# A helical minibinder on the PCI domain of eIF3 subunit K

The starting design is a 71-residue minibinder that lays two helices against the PCI domain of eukaryotic translation initiation factor 3 subunit K from Aspergillus clavatus. All structures and changes in binding described here are predictions, not measurements.

Target sequence: FDCYANLALLKLYQFNPHLLQAETATNILAKALTVFPSPAFSLCLALLPAHTQPFPTADADASQTSDFVESVQKLARLSTLLESAQYAQFWSTLNSDDLYADLVADVAGFEELVRIRIAVEVGKAFREINAEVLEQWFDLRSREALEKFVTEVCGWEVDKAGPNGTVVKVPSNKENE

Starting design: SEALRARIAQLEDVLRQAEALIESYEAQMAAAEDGGGLSDLEMNEYDFYLFLYPMAQEALREVQEELRANS

Predicted complex (target, then binder):
Amino acid sequence: FDCYANLALLKLYQFNPHLLQAETATNILAKALTVFPSPAFSLCLALLPAHTQPFPTADADASQTSDFVESVQKLARLSTLLESAQYAQFWSTLNSDDLYADLVADVAGFEELVRIRIAVEVGKAFREINAEVLEQWFDLRSREALEKFVTEVCGWEVDKAGPNGTVVKVPSNKENE
Amino acid sequence: SEALRARIAQLEDVLRQAEALIESYEAQMAAAEDGGGLSDLEMNEYDFYLFLYPMAQEALREVQEELRANS
């Protein structure tokens, strides 16, 4: 985040409320996706004007309001998947449609932030995980990329000698014991 | 007008939650003199709430003005 640039942008939108429409709102919601699990996404939804909530109004311009409401619904879907730990489905949903990719495109480091947040939650819940499962949970397309991420970023161990294929081992901690 | 009052209550709750989170992270930073402050993930969340707070303040001001004008 660049606080000064964001504050200047907010002041511009105060004087030109029509410019505060889909682009700024969707960028804020997309950024809130990177801070799960937390109230960030729901707080952002609560911040939006009532006419931009997920429920369309009868009086709105159907094409413009429908496009924005659809964007908010897509972002809310992604938030639900992350908050309920459905990580593989999150990535498949994100990758299913260019519209999803466009919604998060302006968030710098979006995928890496999400991967790191997933790693924190996985490290709280598991002592070991099958490498194939983690490839899907992190959306890492090769075993080499997975092994690099878990060892270099997470500090986890890769065990290839097990009878059930390659397993990733998380160091013991208070939450995964 | 009832809808506007409900909106004000909602925005006041957003401000309350954001302020509590900001204060909690700032207290954590103040307690950690020589490192062990916020992790990168905690800093990202703190920066997000610092960004959200002034937006919520402005949204609340706008709704309060609308309520006054429509009362």
């Amino acid at each position: 985040f660049d606080c000064y640039a964001n504050l200047a942008l907010l002041k511009l939108y105060q004087f030109n409320p029509h410019l505060l429409q889909a682009e700024t709102a969707t960028n804020i919601l997309a950024k809130a996706l990177t801070v799960f699990p937390s109230p960030a996404f729901s707080l952002c939804l609560a911040l939006l004007p009532a006419h931009t909530q997920p429920f369309p109004t009868a009086d709105a311009d159907a094409s413009q309001t429908s496009d924005f409401v659809e964007s908010v619904q897509k972002l809310a879907r992604l938030s639900t998947l992350l908050e309920s730990a459905q990580y593989a489905q999150f990535w498949s949903t994100l990758n299913s449609d260019d519209l999803y990719a466009d919604l998060v495109a302006d968030v710098a480091g979006f995928e890496e932030l999400v991967r790191i947040r997933i790693a924190v939650e996985v490290g709280k819940a598991f002592r070991e995980i099958n490498a194939e499962v983690l490839e899907q949970w992190f959306d890492l397309r090769s075993r080499e990329a997975l092994e690099k991420f878990v060892t270099e970023v997470c500090g986890w161990e890769v065990d290839k000698a097990g009878p059930n294929g390659t397993v990733v081992k998380v160091p013991s901690n208070k939450e995964n014991e | 007008s009832e809808a506007l009052r409900a909106r004000i209550a909602q925005l006041e709750d957003v401000l309350r939650q954001a302020e509590a989170l900001i204060e909690s992270y700032e207290a954590q930073m103040a307690a950690a003199e020589d490192g062990g402050g916020l992790s990168d993930l905690e800093m990202n969340e703190y920066d997000f709430y610092l960004f959200l707070y002034p937006m919520a303040q402005e949204a609340l001001r706008e709704v309060q003005e609308e309520l006054r004008a429509n009362s």

On the binder's first helix, R7 hydrogen-bonds to the backbone of target A46, L47 and L48, while Q10, L11, V14 and Q17 lie along target L43, A46 and L47. On the second helix, L41 and E45 sit by target R117, and F48 rests among target K31, A32, A40 and C44. Binder Y49 meets target A40, L52 meets target L43, and F51 and M55 cover target I28.

## The face of the second helix

Carrying E to L at position 45, the binder probably binds far more weakly than the starting design. The glutamate packs against target V35 and forms a salt bridge with target R117, whereas the mutant has no reliable placement on the target. Leucine could suit the valine but cannot pair with the arginine, which may be part of the cost.

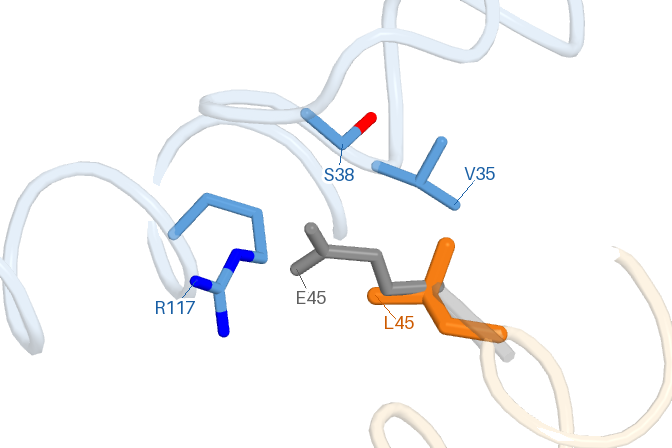
E to L at binder position 45, with the old side chain gray, the new one orange, and target V35, S38 and R117 blue. Here and below, any dashes link polar atoms that lie close in one sampled model; only those that persist from model to model count as bonds in the text.

Predicted binding with A to E at position 59 worsens. The alanine only grazes target L47, and with glutamate the binding mode becomes uncertain. A larger, charged group is plausibly unwelcome beside that leucine.

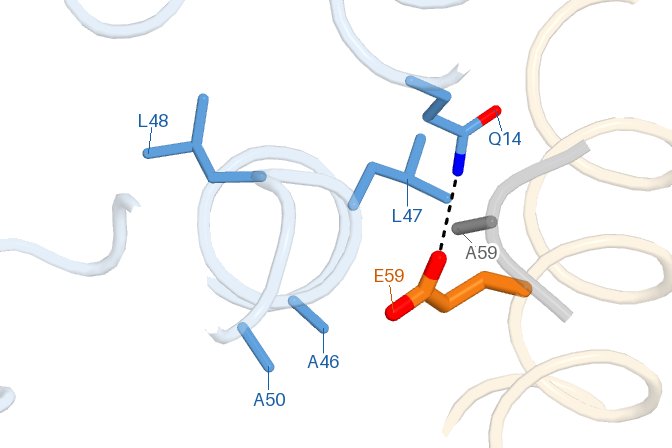
A to E at binder position 59, with target Q14, A46, L47, L48 and A50.

The mutant with F to W at position 48, set against the starting design, is predicted to be a much weaker binder. Phenylalanine nestles among target K31, A32, A40 and C44, but tryptophan yields no convincing complex. The site probably fits a single ring too closely to admit an indole.

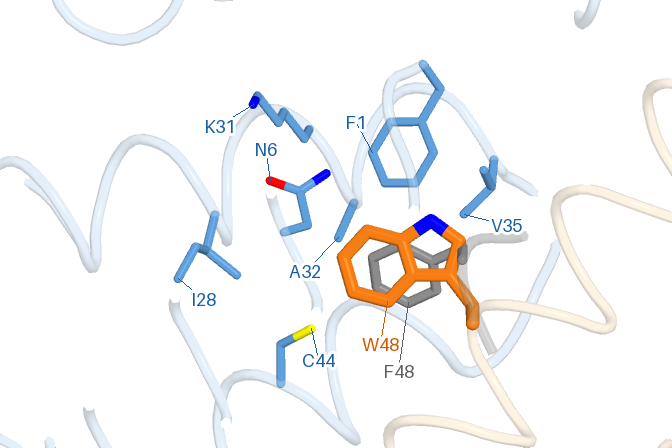
F to W at binder position 48, with target residues including I28, K31, A32 and C44.

With N to Q at position 44, the binder is predicted to hold the target more tightly. Asparagine merely brushes target T34, V35 and L113. Glutamine hydrogen-bonds to target T34 and R117 and lies against V35, so its extra methylene seems to bring the amide within reach of its partners. Elsewhere, binder R7 trades its bond to the backbone of target L48 for contact with A50. This mutant becomes the working design, on which further substitutions are made.

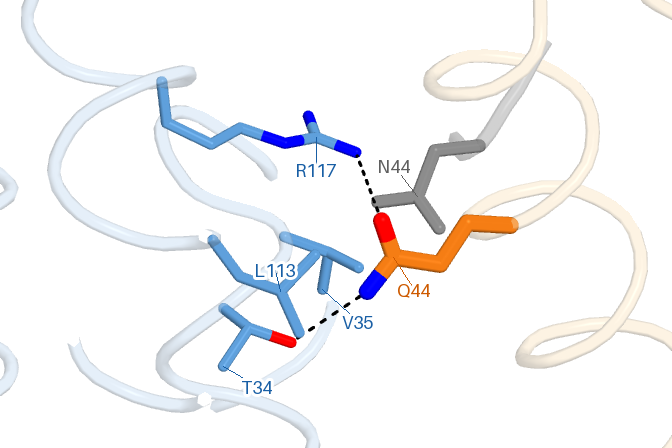
N to Q at binder position 44, with target T34, V35, L113 and R117.

## The two helices side by side

The next mutant combines R to W at position 7 with L to F at position 21; its predicted affinity falls far below that of the working design. Beforehand, R7 bonds to the backbone of target A46 and L47, and L21 touches target P39. Afterwards, no dependable arrangement emerges. Tryptophan cannot reproduce arginine's array of hydrogen-bond donors, but either substitution could be responsible.

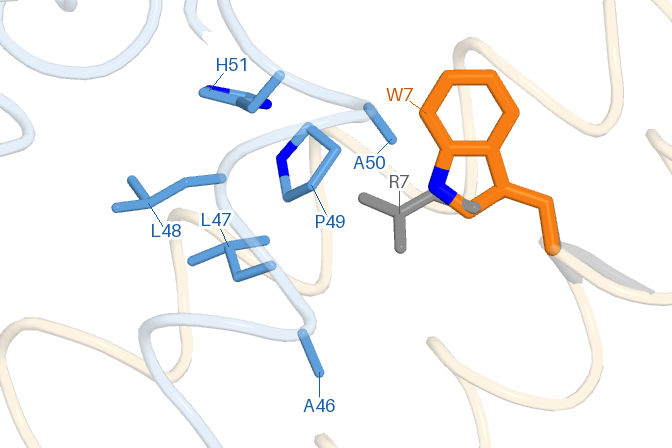
R to W at binder position 7, laid onto the earlier design's pose, with target A46 through H51.

Carrying P to V at position 54, the binder is probably weaker than the working design. Neither residue makes lasting contact with the target. Binder Y49 gains a hydrogen bond to target S38, but Q44 loses its hold on target V35 and R117. Although removing a proline often benefits a helix, here it may alter the shape that presents Q44.

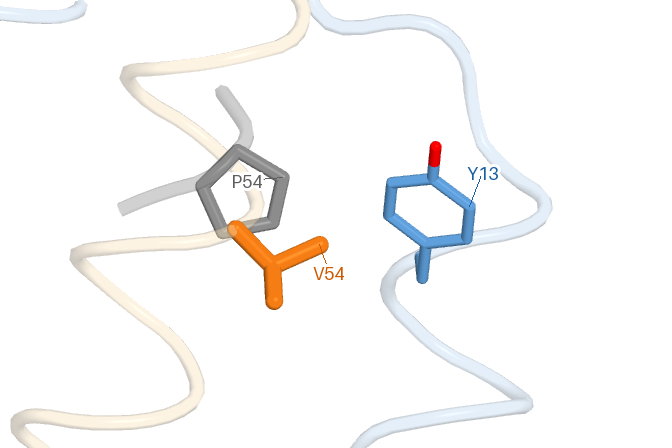
P to V at binder position 54, with target Y13.

Computed binding with Y to W at position 49 worsens sharply. Tyrosine rests on target A40, while the tryptophan mutant cannot be placed with confidence. As at position 48, the broader ring may lack room.

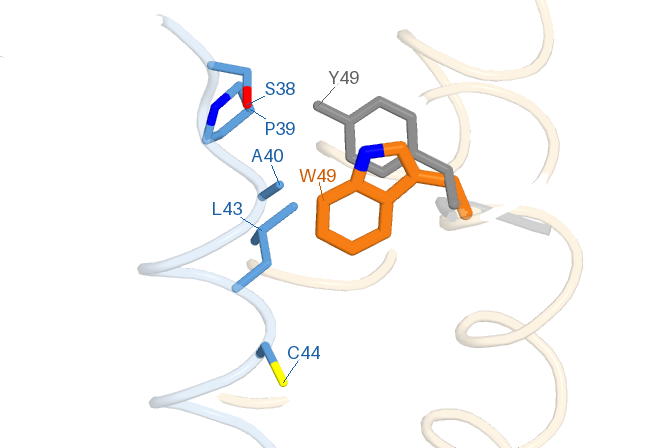
Y to W at binder position 49, laid onto the earlier design's pose, with target S38, P39, A40, L43 and C44.

Set against the working design, the mutant with Q to L at position 10 is expected to be a far weaker binder. Glutamine by now only skims target A46, yet leucine leaves the complex poorly defined. So light a contact does not explain so large a loss.

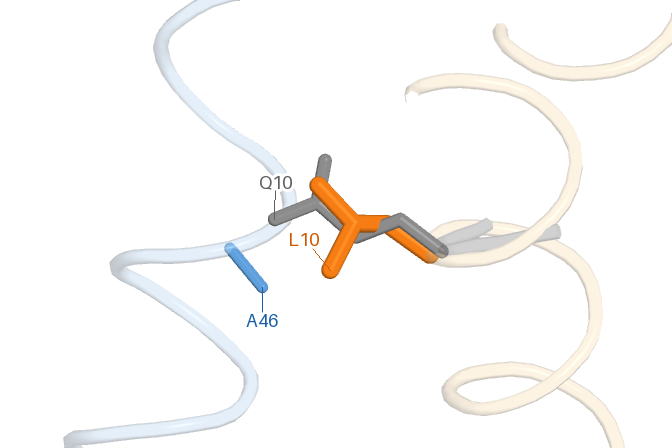
Q to L at binder position 10, laid onto the earlier design's pose, with target A46.

With V to W at position 14, the modelled binder appears to bind much less tightly. Valine sits against target L43, and tryptophan gives no trustworthy pose. Both are hydrophobic, which points to size: an indole could hold the first helix off the target.

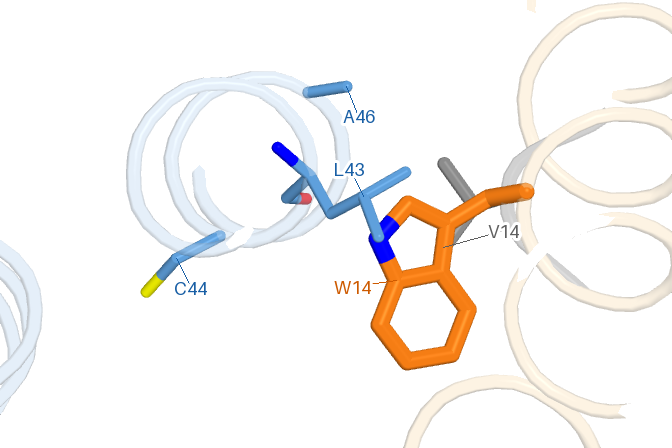
V to W at binder position 14, laid onto the earlier design's pose, with target L43, C44 and A46.

E to L at position 45 recurs, now alongside Q44; predicted affinity drops steeply relative to the working design. In this background the glutamate makes only glancing contact with target V35, S38, P39 and R117, yet the mutant again lacks a reliable placement. A lost salt bridge therefore cannot be the whole account. Longer-range attraction to the arginine may matter, but the contacts do not settle this.

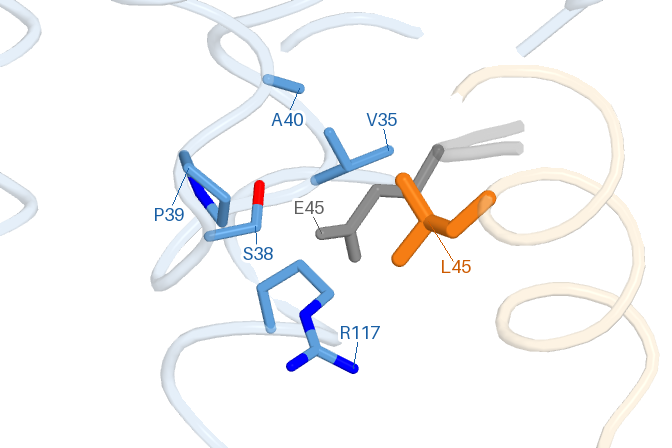
E to L at binder position 45, with target V35, S38, P39, A40 and R117.

## Beside target I28 and L43

Carrying E to G at position 33 and F to D at position 51, the binder is predicted to be stronger than the working design. Position 33 lies in a loop and has no persistent contact with the target in either form. At position 51, phenylalanine's packing against target I28 gives way to an aspartate that touches target F1 and hydrogen-bonds to N6. Binder R7 also loses contact with target A50. A polar partner may suit this part of the target, though neither substitution is tested alone. Both enter the working design.

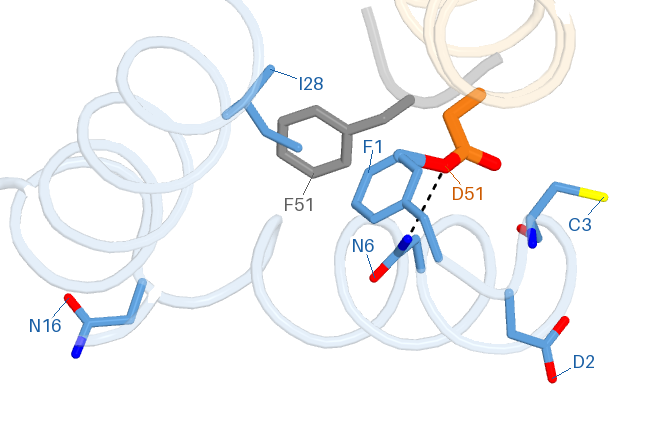
F to D at binder position 51, with target residues including F1, N6 and I28.

Predicted binding with A to L at position 18 improves. Alanine has no regular partner on the target, whereas leucine reaches target L43. The binder shifts, bringing its L21 against target P39 and its A56 against target L47, from which binder M55 withdraws. The longer side chain seems to fill unused space and extend the hydrophobic seam. Unlike the tryptophan substitutions, this one adds bulk where there is no steady contact to disturb. L18 is carried forward.

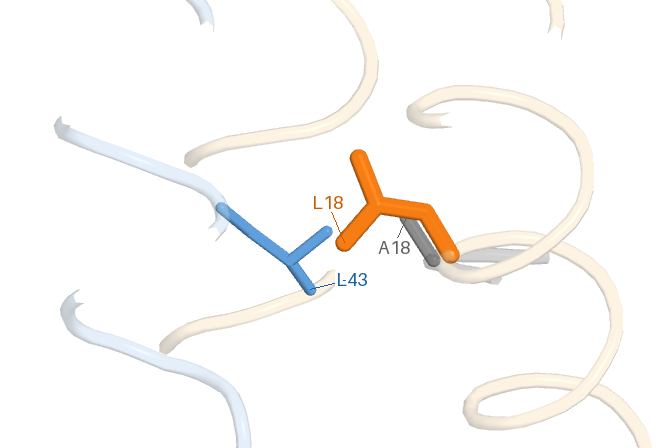
A to L at binder position 18, with target L43.

## The polar contacts at either end

The mutant with Q to D at position 44 and E to L at position 45 is computed to be a much weaker binder than the working design. Aspartate gives up glutamine's bonds to target T34 and R117 and only grazes target F1 and C3, while L45 packs against target V35. The binder moves: its L41 leaves target I116 and R117 for V35, and its F48 loses target I28. New contacts from binder Y49 to target L43 and from M55 to target L10 evidently do not compensate. Because L45 is already unfavorable alone, the aspartate's share is unclear.

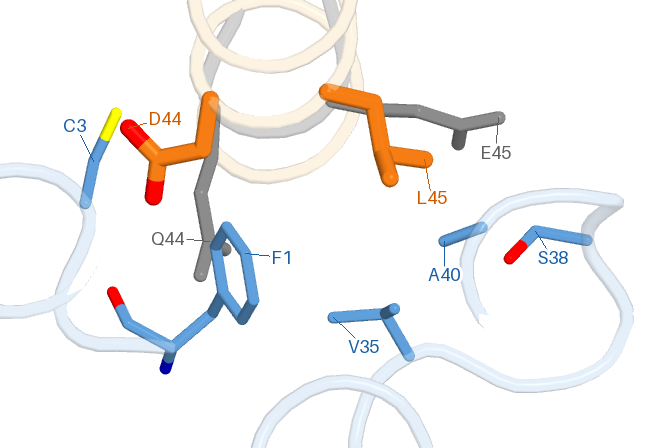
Q to D at position 44 and E to L at position 45, with the old binder laid onto the new pose beside target F1, C3, V35, S38 and A40.

With R to K at position 7, the binder is predicted to bind far less tightly. Arginine bonds to the backbone of target A46, L47 and L48, where a helix gives way to a loop. Lysine keeps only the bond to L48, and the binder adopts a different pose. Positive charge alone thus seems insufficient. A helix end exposes backbone carbonyls, and a flat guanidinium group can probably span them better than lysine's single amine.

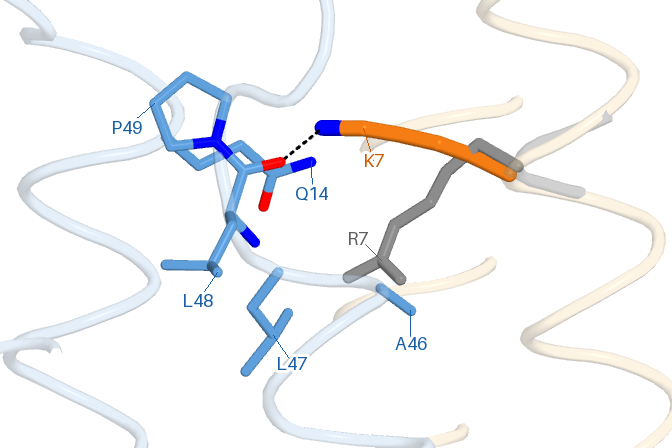
R to K at position 7, with the old binder laid onto the new pose beside target Q14 and A46 through P49.

Another mutant pairs R to V at position 7 with Q to V at position 44; its expected affinity is greatly decreased relative to the working design. V7 makes no sustained contact, and V44 only brushes target V35. Binder Q10 picks up a hydrogen bond to the backbone of target A46, apparently a poor replacement. Valine's side chain is short and cannot hydrogen-bond, so both substitutions plausibly contribute.

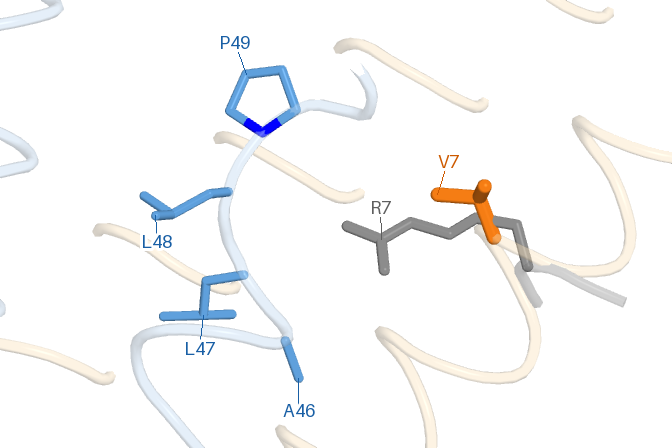
R to V at binder position 7, with target A46, L47, L48 and P49.

Carrying Q to T at position 44, the binder is expected to be weaker than the working design. Threonine scarcely reaches target V35 and R117, and the hydrogen bonds to T34 and R117 disappear. Like the original asparagine, it is polar but shorter than glutamine, which supports the idea that reach matters here.

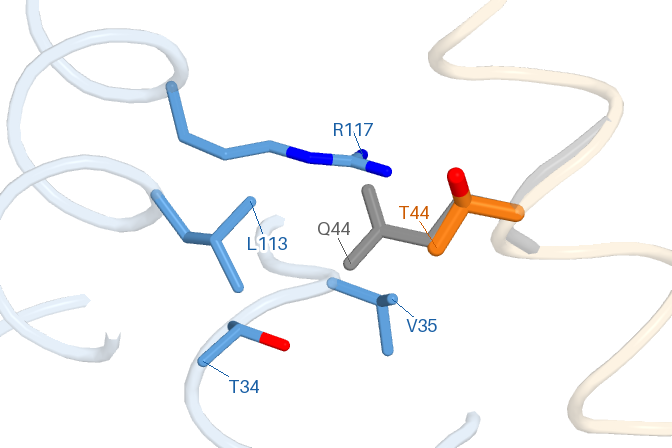
Q to T at binder position 44, with target T34, V35, L113 and R117.

Modelled binding with V to P at position 14 and Q to N at position 44 worsens greatly. Proline keeps valine's contact with target L43 but loses L47. Asparagine bonds to target T34 and touches F1, but loses R117 and V35. As the pose shifts, binder Q17 leaves target L43, Y49 leaves target A40, and the L41 backbone releases target R117. Asparagine has already fared worse than glutamine here, and proline may add to the cost by distorting the first helix.

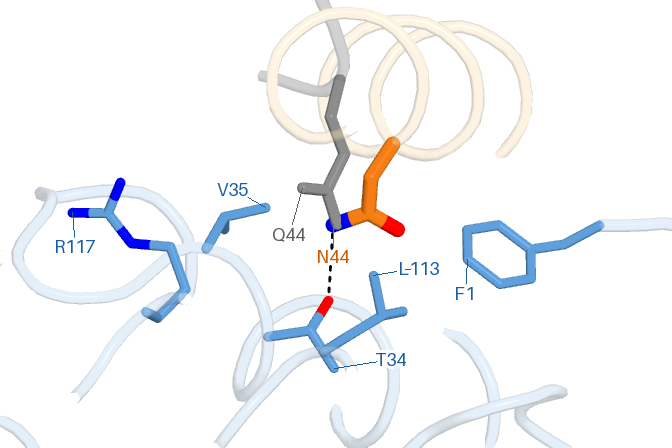
Q to N at binder position 44, with target F1, T34, V35, L113 and R117.

## The interface as a whole

The best design carries E to G at position 33, N to Q at position 44, F to D at position 51 and A to L at position 18. It is predicted to bind far better than the starting design, and its interface is modelled with confidence.

Final design: SEALRARIAQLEDVLRQLEALIESYEAQMAAAGDGGGLSDLEMQEYDFYLDLYPMAQEALREVQEELRANS

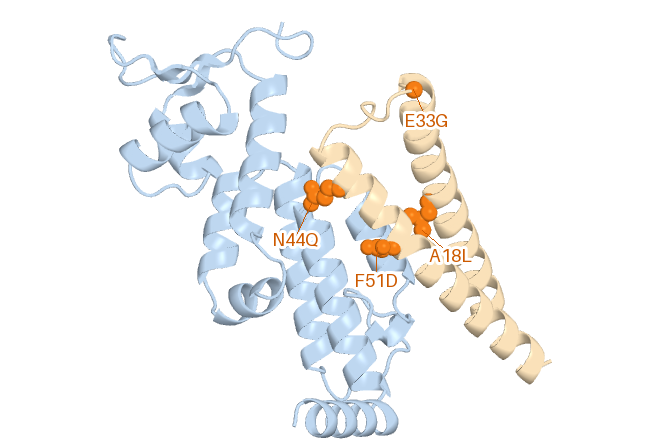
The final complex, with the target pale blue, the binder pale orange, and side chains that differ from the start as orange spheres.

The predictions favor a close-fitting hydrophobic center with long polar side chains at either end. At one end, arginine at binder position 7 engages the backbone of target A46 to L48. At the other, glutamine at position 44 bridges target T34 and R117. Nearby, binder L41 packs against target I116, R117 and V120 and bonds to R117 through its backbone.

Between them, binder L11, V14, Q17, L18, L52 and A56 cover target L43 and L47, a patch that seems to favor mostly small and medium aliphatic side chains. Phenylalanine at position 48 fits among target I28, K31, A32, A40 and C44, with tyrosine at position 49 beside it. Aspartate at position 51 forms a salt bridge with target K31 in the final complex, although its benefit cannot be separated from that of glycine at position 33.

The predictions disfavor tryptophan at binder positions 14, 48 and 49, lysine at position 7, shorter side chains at position 44 and glutamate at position 59. They also favor keeping Q10, E45 and P54 over the hydrophobic replacements tried, a reminder that a residue with little direct contact is not necessarily free to change.